Reading an antibody interface: sixteen trials against a helix-turn-helix protein

The target was a helix-turn-helix domain-containing protein from Actinomycetes, and the sequence shown may be one domain of it. Proteins of this family commonly bind DNA.
Target sequence: MSTQVAEMWIPTTETFAARLALIRWRMGWNMKEAALACGFPQQVWRGWELHNRSPRHFAEIAQQISERTGVDDYWIMTGKQNAPRPDGPEGIHDGVRPKGFEPPTF
The binder was an antibody Fv, a VH and a VL domain, numbered sequentially along each chain.
Starting binder, VH and VL: VH: EVQLVESGGGLIQPGGSLRLSCAASGLTLSDNDMHWVRQAPGKGLEWVSVLWYDGDTNYADSVKGRFTISRNNSKNTLYLQMNSLRAEDTAIYYCARLEAWDKTSWGQGTLVTVSS VL: DIQMTQSPSSVSASVGDRVTITCRASQGFLDNLAWYQQKPGKAPQLLIYADDELASGVPPRFSGSGSGTDFTLTITSLQPEDFASYYCQQFGLSNTLTFGGGTKVEIK

Modelled complex:
Amino acid sequence: MSTQVAEMWIPTTETFAARLALIRWRMGWNMKEAALACGFPQQVWRGWELHNRSPRHFAEIAQQISERTGVDDYWIMTGKQNAPRPDGPEGIHDGVRPKGFEPPTF
Amino acid sequence: EVQLVESGGGLIQPGGSLRLSCAASGLTLSDNDMHWVRQAPGKGLEWVSVLWYDGDTNYADSVKGRFTISRNNSKNTLYLQMNSLRAEDTAIYYCARLEAWDKTSWGQGTLVTVSS
Amino acid sequence: DIQMTQSPSSVSASVGDRVTITCRASQGFLDNLAWYQQKPGKAPQLLIYADDELASGVPPRFSGSGSGTDFTLTITSLQPEDFASYYCQQFGLSNTLTFGGGTKVEIK
């Protein structure tokens, strides 16, 4: 017997769409405002959030969003903290990885 | 299945007015950005106007002040009010949902002829 | 605000030919360029979106390339059903969209 059971779901940031929605919420933007602030046509932004697709020029798009929001571009692309750097002279970039998960600040 | 059906085209004298309609089924107009696009006989596509999902509007410079885009949500119908018509407004007028991804829809168009 | 220059305006070609159409924009945006095919008496149909993504049902002989301000539509082996007009299109920030002037692909 086949019955449809209501599924529980857990919000995640594993998709680009979810990460964009989180950034917008933190900044207090609707999609039109986010698109304009980040320098994209709003149809393009709506495609990312509503179509749930990864962008074709992802690194460049993530970098542009990063520049306008302060959110780490590696996290924008992947949902993950920046990869650890190899061992070596570490004093130059203390704390870089924790910044990849911080909300944007002014 | 999305269908967009334009109507209201016809022959009109310069300076006259027409109202085009686009009846939509398979989509909700208030959830979508809706466009009018025109094509003069033997010519390319020319964007005319958009009604954004949130009710904002934009117009091509060639029609600003003469054309007004609107919708009736209860009838799920998009409109283009065209005033002060000119010969260069002669075209097939398409109603369209145009997105930045693979979800576009076009009507088959309605012909507007502006001639003495 | 965006001006789109599409070339050539027409091309005569035979079945099996490779056809290349270019589109240059005065201003470009990432993942924003689309290509449309229009057959006589019909509404346009989407071929390519987001610069280089094939729309559903579009044969793989069509491809898009380019980014920024310079874009190309390529048909690698022209078929009889490909004789049509082709238009590039972008959305803008201030105006909502611009079409290129079109390219008519005709049987030689």

Every structure and every outcome below was computed, and none has been tested at the bench.

The site was made of helix residues, among them Lys32, Gln42, Gln43, Val44, Arg46 and Ile61, and loop residues, among them Pro41, Arg53, Arg56 and His57. It offered several positive charges beside a greasy patch around Pro41. In the starting model, VH brought acids: Asp33 paired with Arg46, while Asp54 and Asp56 paired with Lys32. VH Trp52 lay on Gln42 and Gln43, and VH Trp101 on Gly47 and His51. VL covered the Pro41 patch with Phe29, Phe91 and Leu93, and met Arg56 and His57 with a run of acids.

Each trial was compared with the incumbent, the best design so far. Changes were carried forward only when the variant was predicted to be better.

Trial 1 made one change, VH tyrosine 53 to phenylalanine. The tyrosine, in CDR-H2, rested against target Arg46. If this change was made, binding to the target was predicted to be comparable, so the incumbent stayed. The phenylalanine made only slight contact with Gln42 and Arg46. The two side chains differ by one hydroxyl, which probably contributed little here.

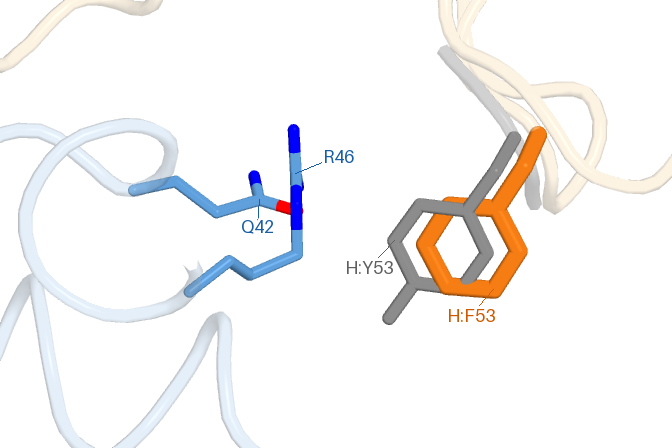
VH tyrosine 53 to phenylalanine, with the old side chain in gray, the new one in orange and target residues Gln42 and Arg46 in blue. Throughout, dashed lines are the polar contacts of just the one model drawn; the description keeps to bonds found in a majority of the models.

Trial 2 combined VH aspartate 31 to tyrosine, VH tyrosine 53 to phenylalanine and VH alanine 100 to glycine. Asp31 had no steady contact with the target, Tyr53 lay on Arg46, and Ala100 touched Gln43 and Val44. With these three put into the binder, predicted affinity for the target fell sharply, and the incumbent stayed. The model gave no trustworthy placement, so there were no new contacts to read. Since the change at 53 had been about neutral alone, the trouble probably lay in the other two or in the combination.

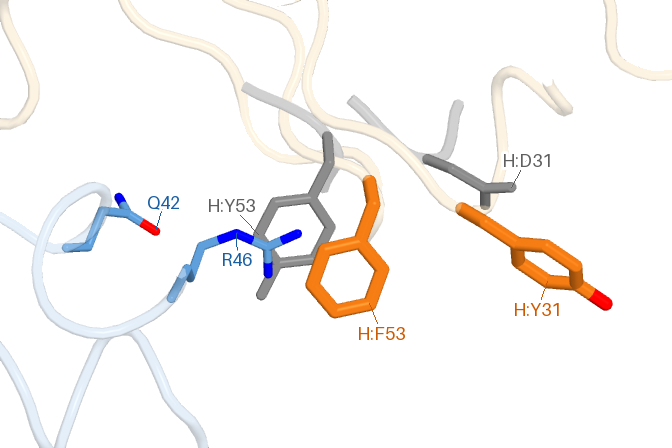
VH tyrosine 53 to phenylalanine and VH aspartate 31 to tyrosine, near target residues Gln42 and Arg46.

Trial 3 changed three VL residues: aspartate 51 to glycine, phenylalanine 91 to valine and leucine 93 to proline. Asp51 touched His57, Phe91 covered Pro41 and Gln43, and Leu93 lay over Gly39, Phe40 and Pro41. Together they left the binder a weaker one by prediction, and the incumbent stayed. Val91 kept Pro41 but lost Gln43, Pro93 made only light contact with its old neighbors, and Gly51 merely brushed Arg56. A new salt bridge from VH Asp102 to Arg53 did not make up for this. Smaller side chains at 91 and 93 probably covered less of the greasy patch, though the three effects cannot be separated.

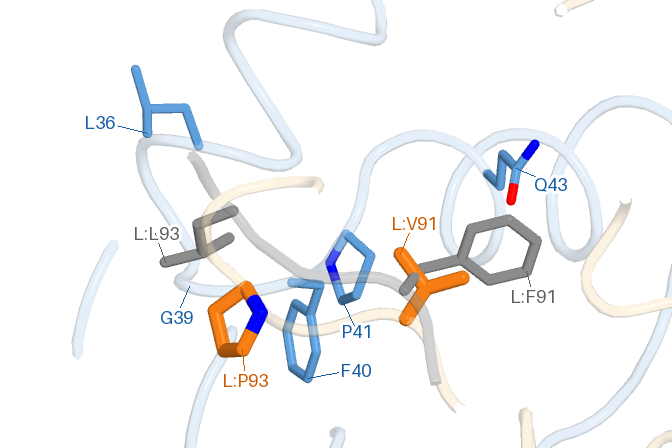
VL leucine 93 to proline and VL phenylalanine 91 to valine, with target residues Leu36, Gly39, Phe40, Pro41 and Gln43.

Trial 4 took VH aspartate 33 to asparagine, VL aspartate 52 to isoleucine and VL phenylalanine 91 to asparagine. Asp33 was paired with Arg46, Asp52 with Arg56, and Phe91 sat on Pro41 and Gln43. Carrying all three, the binder was expected to attach to the target with about equal firmness, and the incumbent stayed. Asn33 hydrogen-bonded to Gln42 and Gln43 and still touched Arg46, Ile52 rested on Arg56, and Asn91 kept both of its neighbors. VH Glu99 formed a salt bridge with Arg46, while VL Asp31 lost its hydrogen bonds to His57. The new charge pair may have offset the one given up at 33.

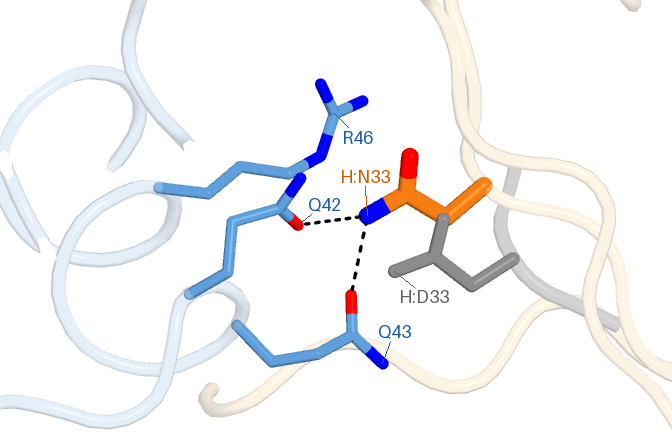
VH aspartate 33 to asparagine, with target residues Gln42, Gln43 and Arg46.

Trial 5 made three changes in CDR-H2: VH tyrosine 53 to phenylalanine, aspartate 54 to threonine and aspartate 56 to isoleucine. Tyr53 lay on Arg46, and both aspartates formed salt bridges with Lys32. In this variant, recognition of the target was predicted to be far poorer, and the incumbent stayed. No reliable pose came out of the model. The likely reason is that Lys32 lost both of its negative partners at once, since the change at 53 alone had cost little.

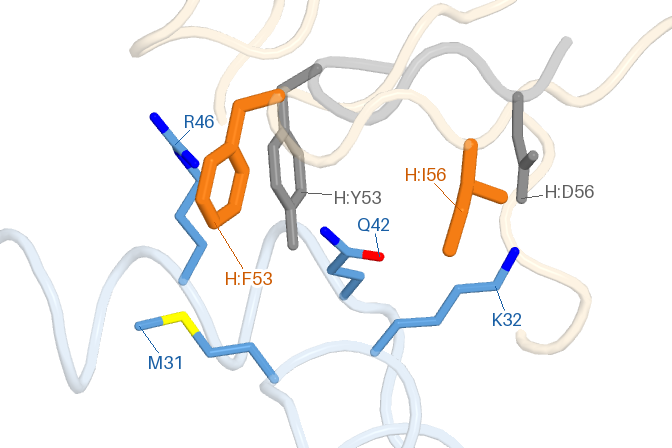
VH tyrosine 53 to phenylalanine and VH aspartate 56 to isoleucine, with target residues Met31, Lys32, Gln42 and Arg46.

Trial 6 joined VH aspartate 33 to glycine, VH aspartate 54 to valine and VL asparagine 32 to glutamine. Asp33 paired with Arg46, Asp54 with Lys32, and Asn32 touched Pro41 and Val44. Compared with the incumbent, the set was predicted to reduce affinity for the target severely, and it was dropped. Again the binder could not be placed with confidence. Two acids facing positive residues had gone, which may explain much of the loss, but the share due to VL 32 is unknown.

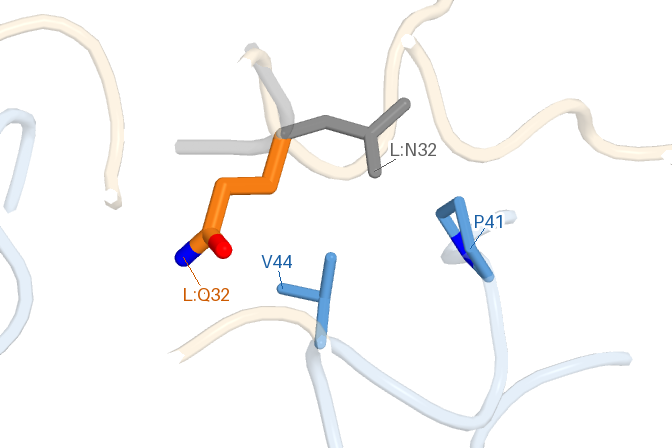
VL asparagine 32 to glutamine, laid onto the earlier design's pose, with target residues Pro41 and Val44.

Trial 7 was a single change, VL glutamate 53 to glutamine. The glutamate, in CDR-L2, touched Arg56 and formed a salt bridge with it. If this change was made, binding was predicted to be better, and the variant became the new incumbent. Gln53 still rested on Arg56, but its salt bridge was gone, and so was the one from neighboring VL Asp52. The contacts therefore do not explain the gain. One possibility is that removing a charge eased repulsion among the acids at VL 51, 52 and 53.

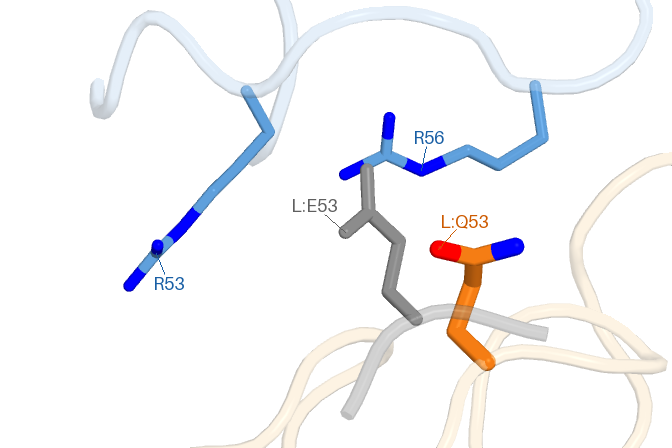
VL glutamate 53 to glutamine, with target residues Arg53 and Arg56.

Trial 8 altered VL at leucine 30 to asparagine, phenylalanine 91 to methionine and glycine 92 to tyrosine. Leu30 covered His57, Glu60 and Ile61, Phe91 sat on Pro41 and Gln43, and Gly92 only grazed Pro41. With these changes in the binder, predicted affinity for the target fell a long way, and the incumbent stayed. Asn30 kept His57 and hydrogen-bonded to Glu60 but left Ile61. Met91 held its neighbors, and Tyr92 added almost nothing. A polar group in place of leucine beside Ile61 may have hurt, though the other two changes share the blame.

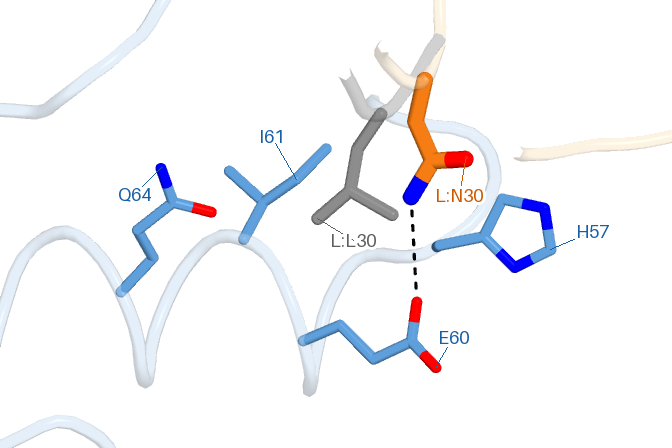
VL leucine 30 to asparagine, with target residues His57, Glu60, Ile61 and Gln64.

Trial 9 changed VL aspartate 31 to proline, alone. This CDR-L1 aspartate hydrogen-bonded to the backbone of Arg56 and His57 and to the His57 side chain, and it also lay against Arg56. The change left the binder a much weaker one by prediction, and the incumbent stayed. Pro31 kept only the contact with Arg56, and nearby VL Leu30 lost Ile61 while VL Asp51 lost His57. Proline's side chain cannot hydrogen-bond, which probably accounts for much of the drop.

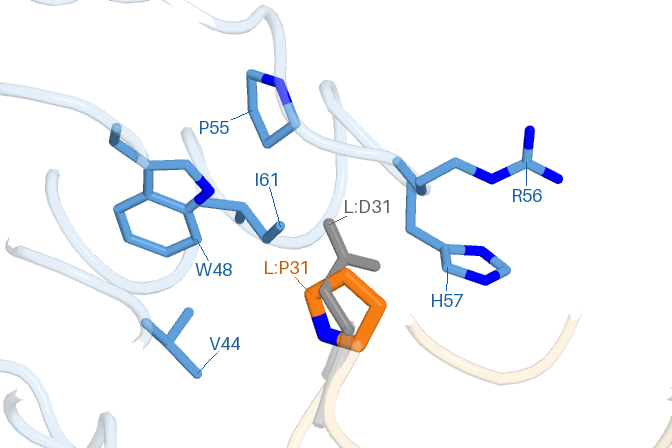
VL aspartate 31 to proline, with target residues Val44, Trp48, Pro55, Arg56, His57 and Ile61.

Trial 10 brought together VH glutamate 99 to aspartate, VH alanine 100 to glycine and VL phenylalanine 91 to tyrosine. Glu99 had no steady contact, Ala100 touched Gln43 and Val44, and Phe91 covered Pro41 and Gln43. Carrying these, the binder was expected to attach to the target more firmly, and it became the new incumbent. Asp99 formed a salt bridge with Arg53, Gly100 only skimmed Gln43, and Tyr91 kept both old contacts. VH Trp101 gave up His51 but gained Val44, Trp48 and a hydrogen bond to the backbone of Gln43. The added charge pair and the tryptophan's new contacts plausibly helped, but no single change can be credited.

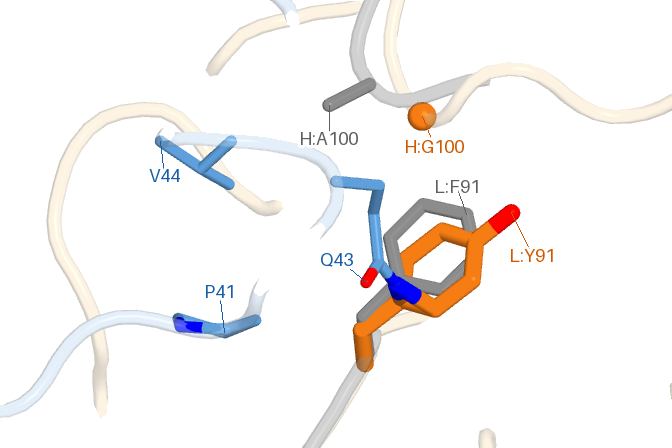
VL phenylalanine 91 to tyrosine and VH alanine 100 to glycine, with target residues Pro41, Gln43 and Val44.

Trial 11 tested VL leucine 93 to tyrosine by itself. In the incumbent, Leu93 touched Leu36, Gly39, Phe40 and Pro41. In this variant, recognition of the target was predicted to be poorer, and the incumbent stayed. Tyr93 held on to Gly39 alone. The bulkier ring with its polar hydroxyl probably suited this greasy patch less well than leucine.

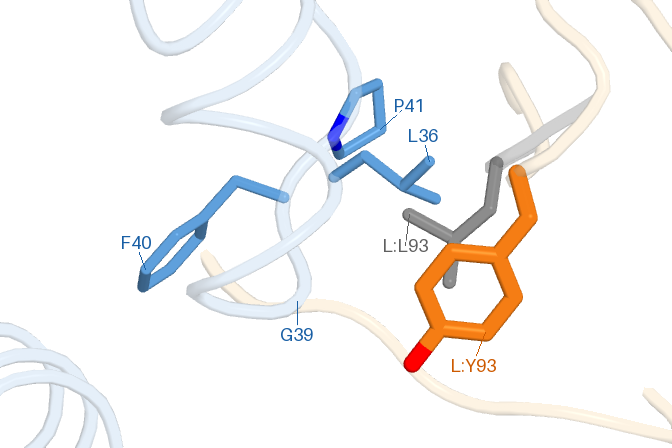
VL leucine 93 to tyrosine, with target residues Leu36, Gly39, Phe40 and Pro41.

Trial 12 put together VH tyrosine 53 to isoleucine, VH glycine 100 to lysine and VL asparagine 32 to arginine. Tyr53 rested on Arg46, Gly100 lightly touched Gln43, and Asn32 touched Val44. Compared with the incumbent, the trio was predicted to reduce affinity for the target drastically, and it was dropped. No dependable pose was found. Two new positive charges facing an already positive site probably caused repulsion.

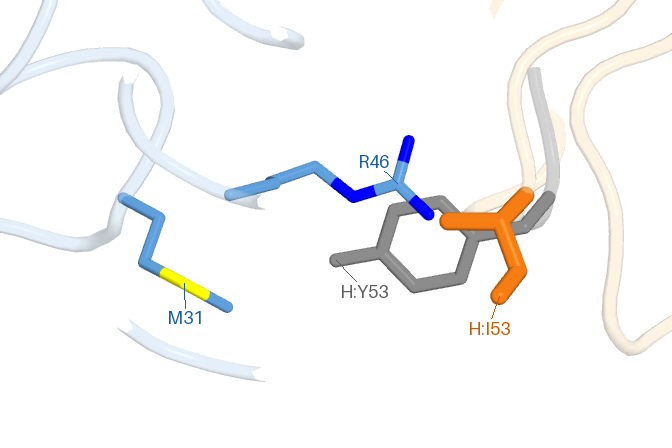
VH tyrosine 53 to isoleucine, laid onto the earlier design's pose, with target residues Met31 and Arg46.

Trial 13 changed VL asparagine 32 to threonine, aspartate 51 to asparagine and leucine 93 to isoleucine. Asn32 touched Val44, Asp51 touched His57, and Leu93 covered Leu36, Gly39, Phe40 and Pro41. If these were made, binding was predicted to be poorer, and the incumbent stayed. Thr32 moved to Pro41, Asn51 had no steady contact, and Ile93 kept only Gly39. VL Asp31 also lost its hydrogen bonds to the backbone of Arg56 and His57. Thinner contact at 93 and the loss at 31 both fit the result, without showing which mattered more.

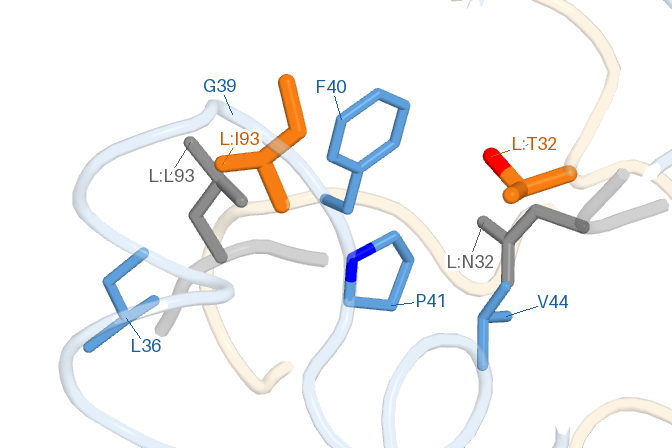
VL leucine 93 to isoleucine and VL asparagine 32 to threonine, with target residues Leu36, Gly39, Phe40, Pro41 and Val44.

Trial 14 paired VH aspartate 56 to serine with two VL changes, alanine 50 to glycine and asparagine 95 to proline. Asp56 formed a salt bridge with Lys32, Ala50 grazed Arg56, and Asn95 hydrogen-bonded to Gln42. With these in the binder, predicted affinity for the target fell, and the incumbent stayed. Ser56 made only faint contact with Lys32, Gly50 was no closer to Arg56, and Pro95 had no steady partner. A lost charge pair and a lost hydrogen bond are the likely causes, in unknown proportion.

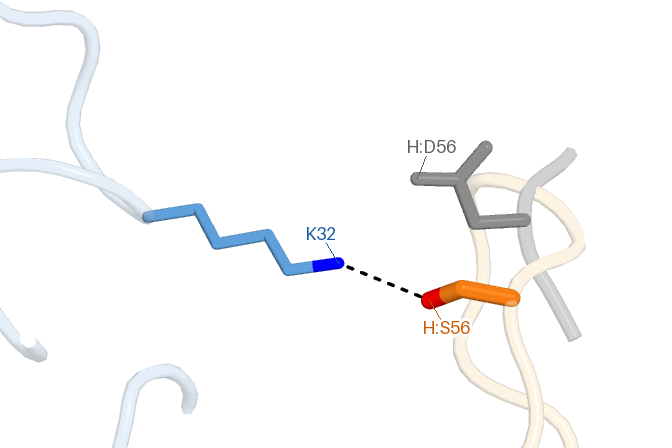
VH aspartate 56 to serine, with target residue Lys32.

Trial 15 set VH aspartate 102 to arginine, VL asparagine 32 to lysine and VL tyrosine 91 to glycine. Asp102 held a salt bridge with Arg53, Asn32 touched Val44, and Tyr91 covered Pro41 and Gln43. Together they left the binder a far weaker one by prediction, and the incumbent stayed. The model offered no credible pose. An arginine at 102 would set like charge against Arg53, a probable part of the loss.

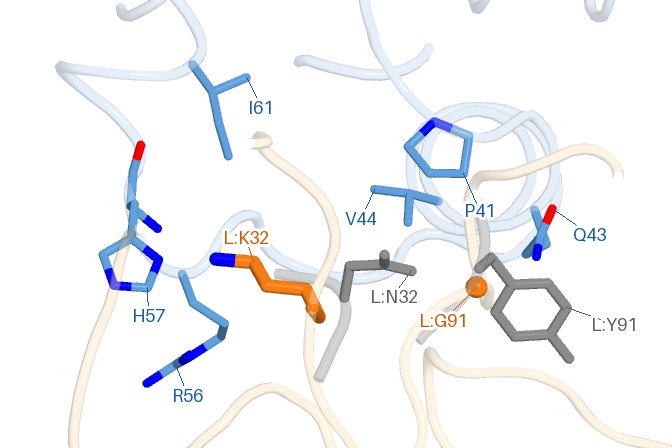
VL asparagine 32 to lysine and VL tyrosine 91 to glycine, laid onto the earlier design's pose, with target residues Pro41, Gln43, Val44, Arg56, His57 and Ile61.

Trial 16 comprised VH aspartate 33 to serine, VH aspartate 102 to leucine and VL leucine 30 to serine. Asp33 paired with Arg46, Asp102 with Arg53, and Leu30 covered His57, Glu60 and Ile61. Carrying them, the binder was expected to attach to the target much less firmly, and the incumbent stayed. Once more no pose could be trusted. The loss of two acids that faced arginines is a likely contributor.

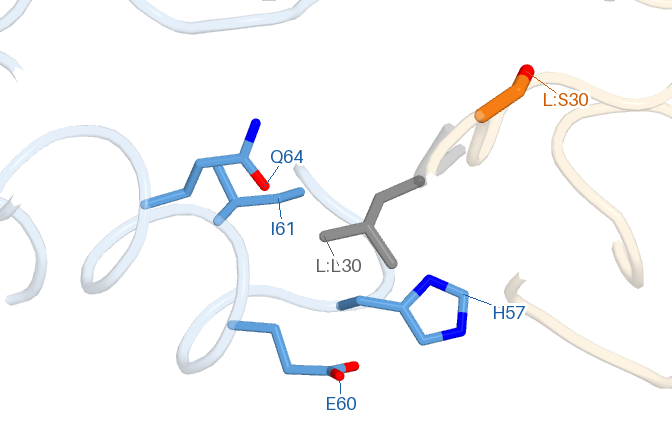
VL leucine 30 to serine, laid onto the earlier design's pose, with target residues His57, Glu60, Ile61 and Gln64.

The best design was therefore the variant from trial 10, which also carried the change from trial 7. It differed from the start by VL glutamate 53 to glutamine, VH glutamate 99 to aspartate, VH alanine 100 to glycine and VL phenylalanine 91 to tyrosine. It was predicted to bind far better than the start, though confidence in its modelled interface was only moderate.
Final binder, VH and VL: VH: EVQLVESGGGLIQPGGSLRLSCAASGLTLSDNDMHWVRQAPGKGLEWVSVLWYDGDTNYADSVKGRFTISRNNSKNTLYLQMNSLRAEDTAIYYCARLDGWDKTSWGQGTLVTVSS VL: DIQMTQSPSSVSASVGDRVTITCRASQGFLDNLAWYQQKPGKAPQLLIYADDQLASGVPPRFSGSGSGTDFTLTITSLQPEDFASYYCQQYGLSNTLTFGGGTKVEIK

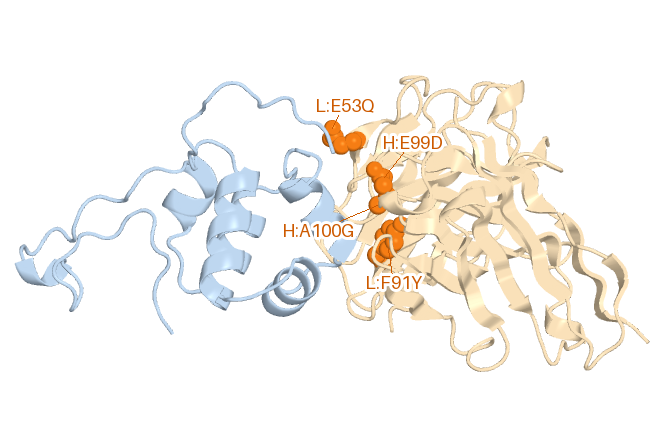
The whole final complex, with the target in pale blue, the binder in pale orange and the side chains that differ from the start as orange spheres.

What did this target want from a binder? On VH, the predictions favored acids facing its positive residues: Asp33 for Arg46, Asp54 and Asp56 for Lys32, and Asp99 and Asp102 for Arg53. Most sets that removed them were predicted to be worse, but always in company, and asparagine at 33 was tolerated in one set. VH Trp101 supplied broad contact in the best model and was never changed. At VH 53 an aromatic ring sufficed, with or without its hydroxyl.

On VL, Asp31 had the clearest support, because proline there was harmful on its own. Leu93 was best left as leucine: tyrosine alone was worse, and proline and isoleucine appeared only in losing sets. Leu30 probably needs to stay greasy, and position 91 seems to favor an aromatic side chain, though asparagine passed in one mixed set. Every set that changed Asn32 lost, which advises caution there without proving its worth.

More acid was not always better, since neutral glutamine at VL 53 was favored over glutamate. The predictions advise against adding positive charge at this site, trimming the side chains over the Pro41 patch, or removing several charge partners at once.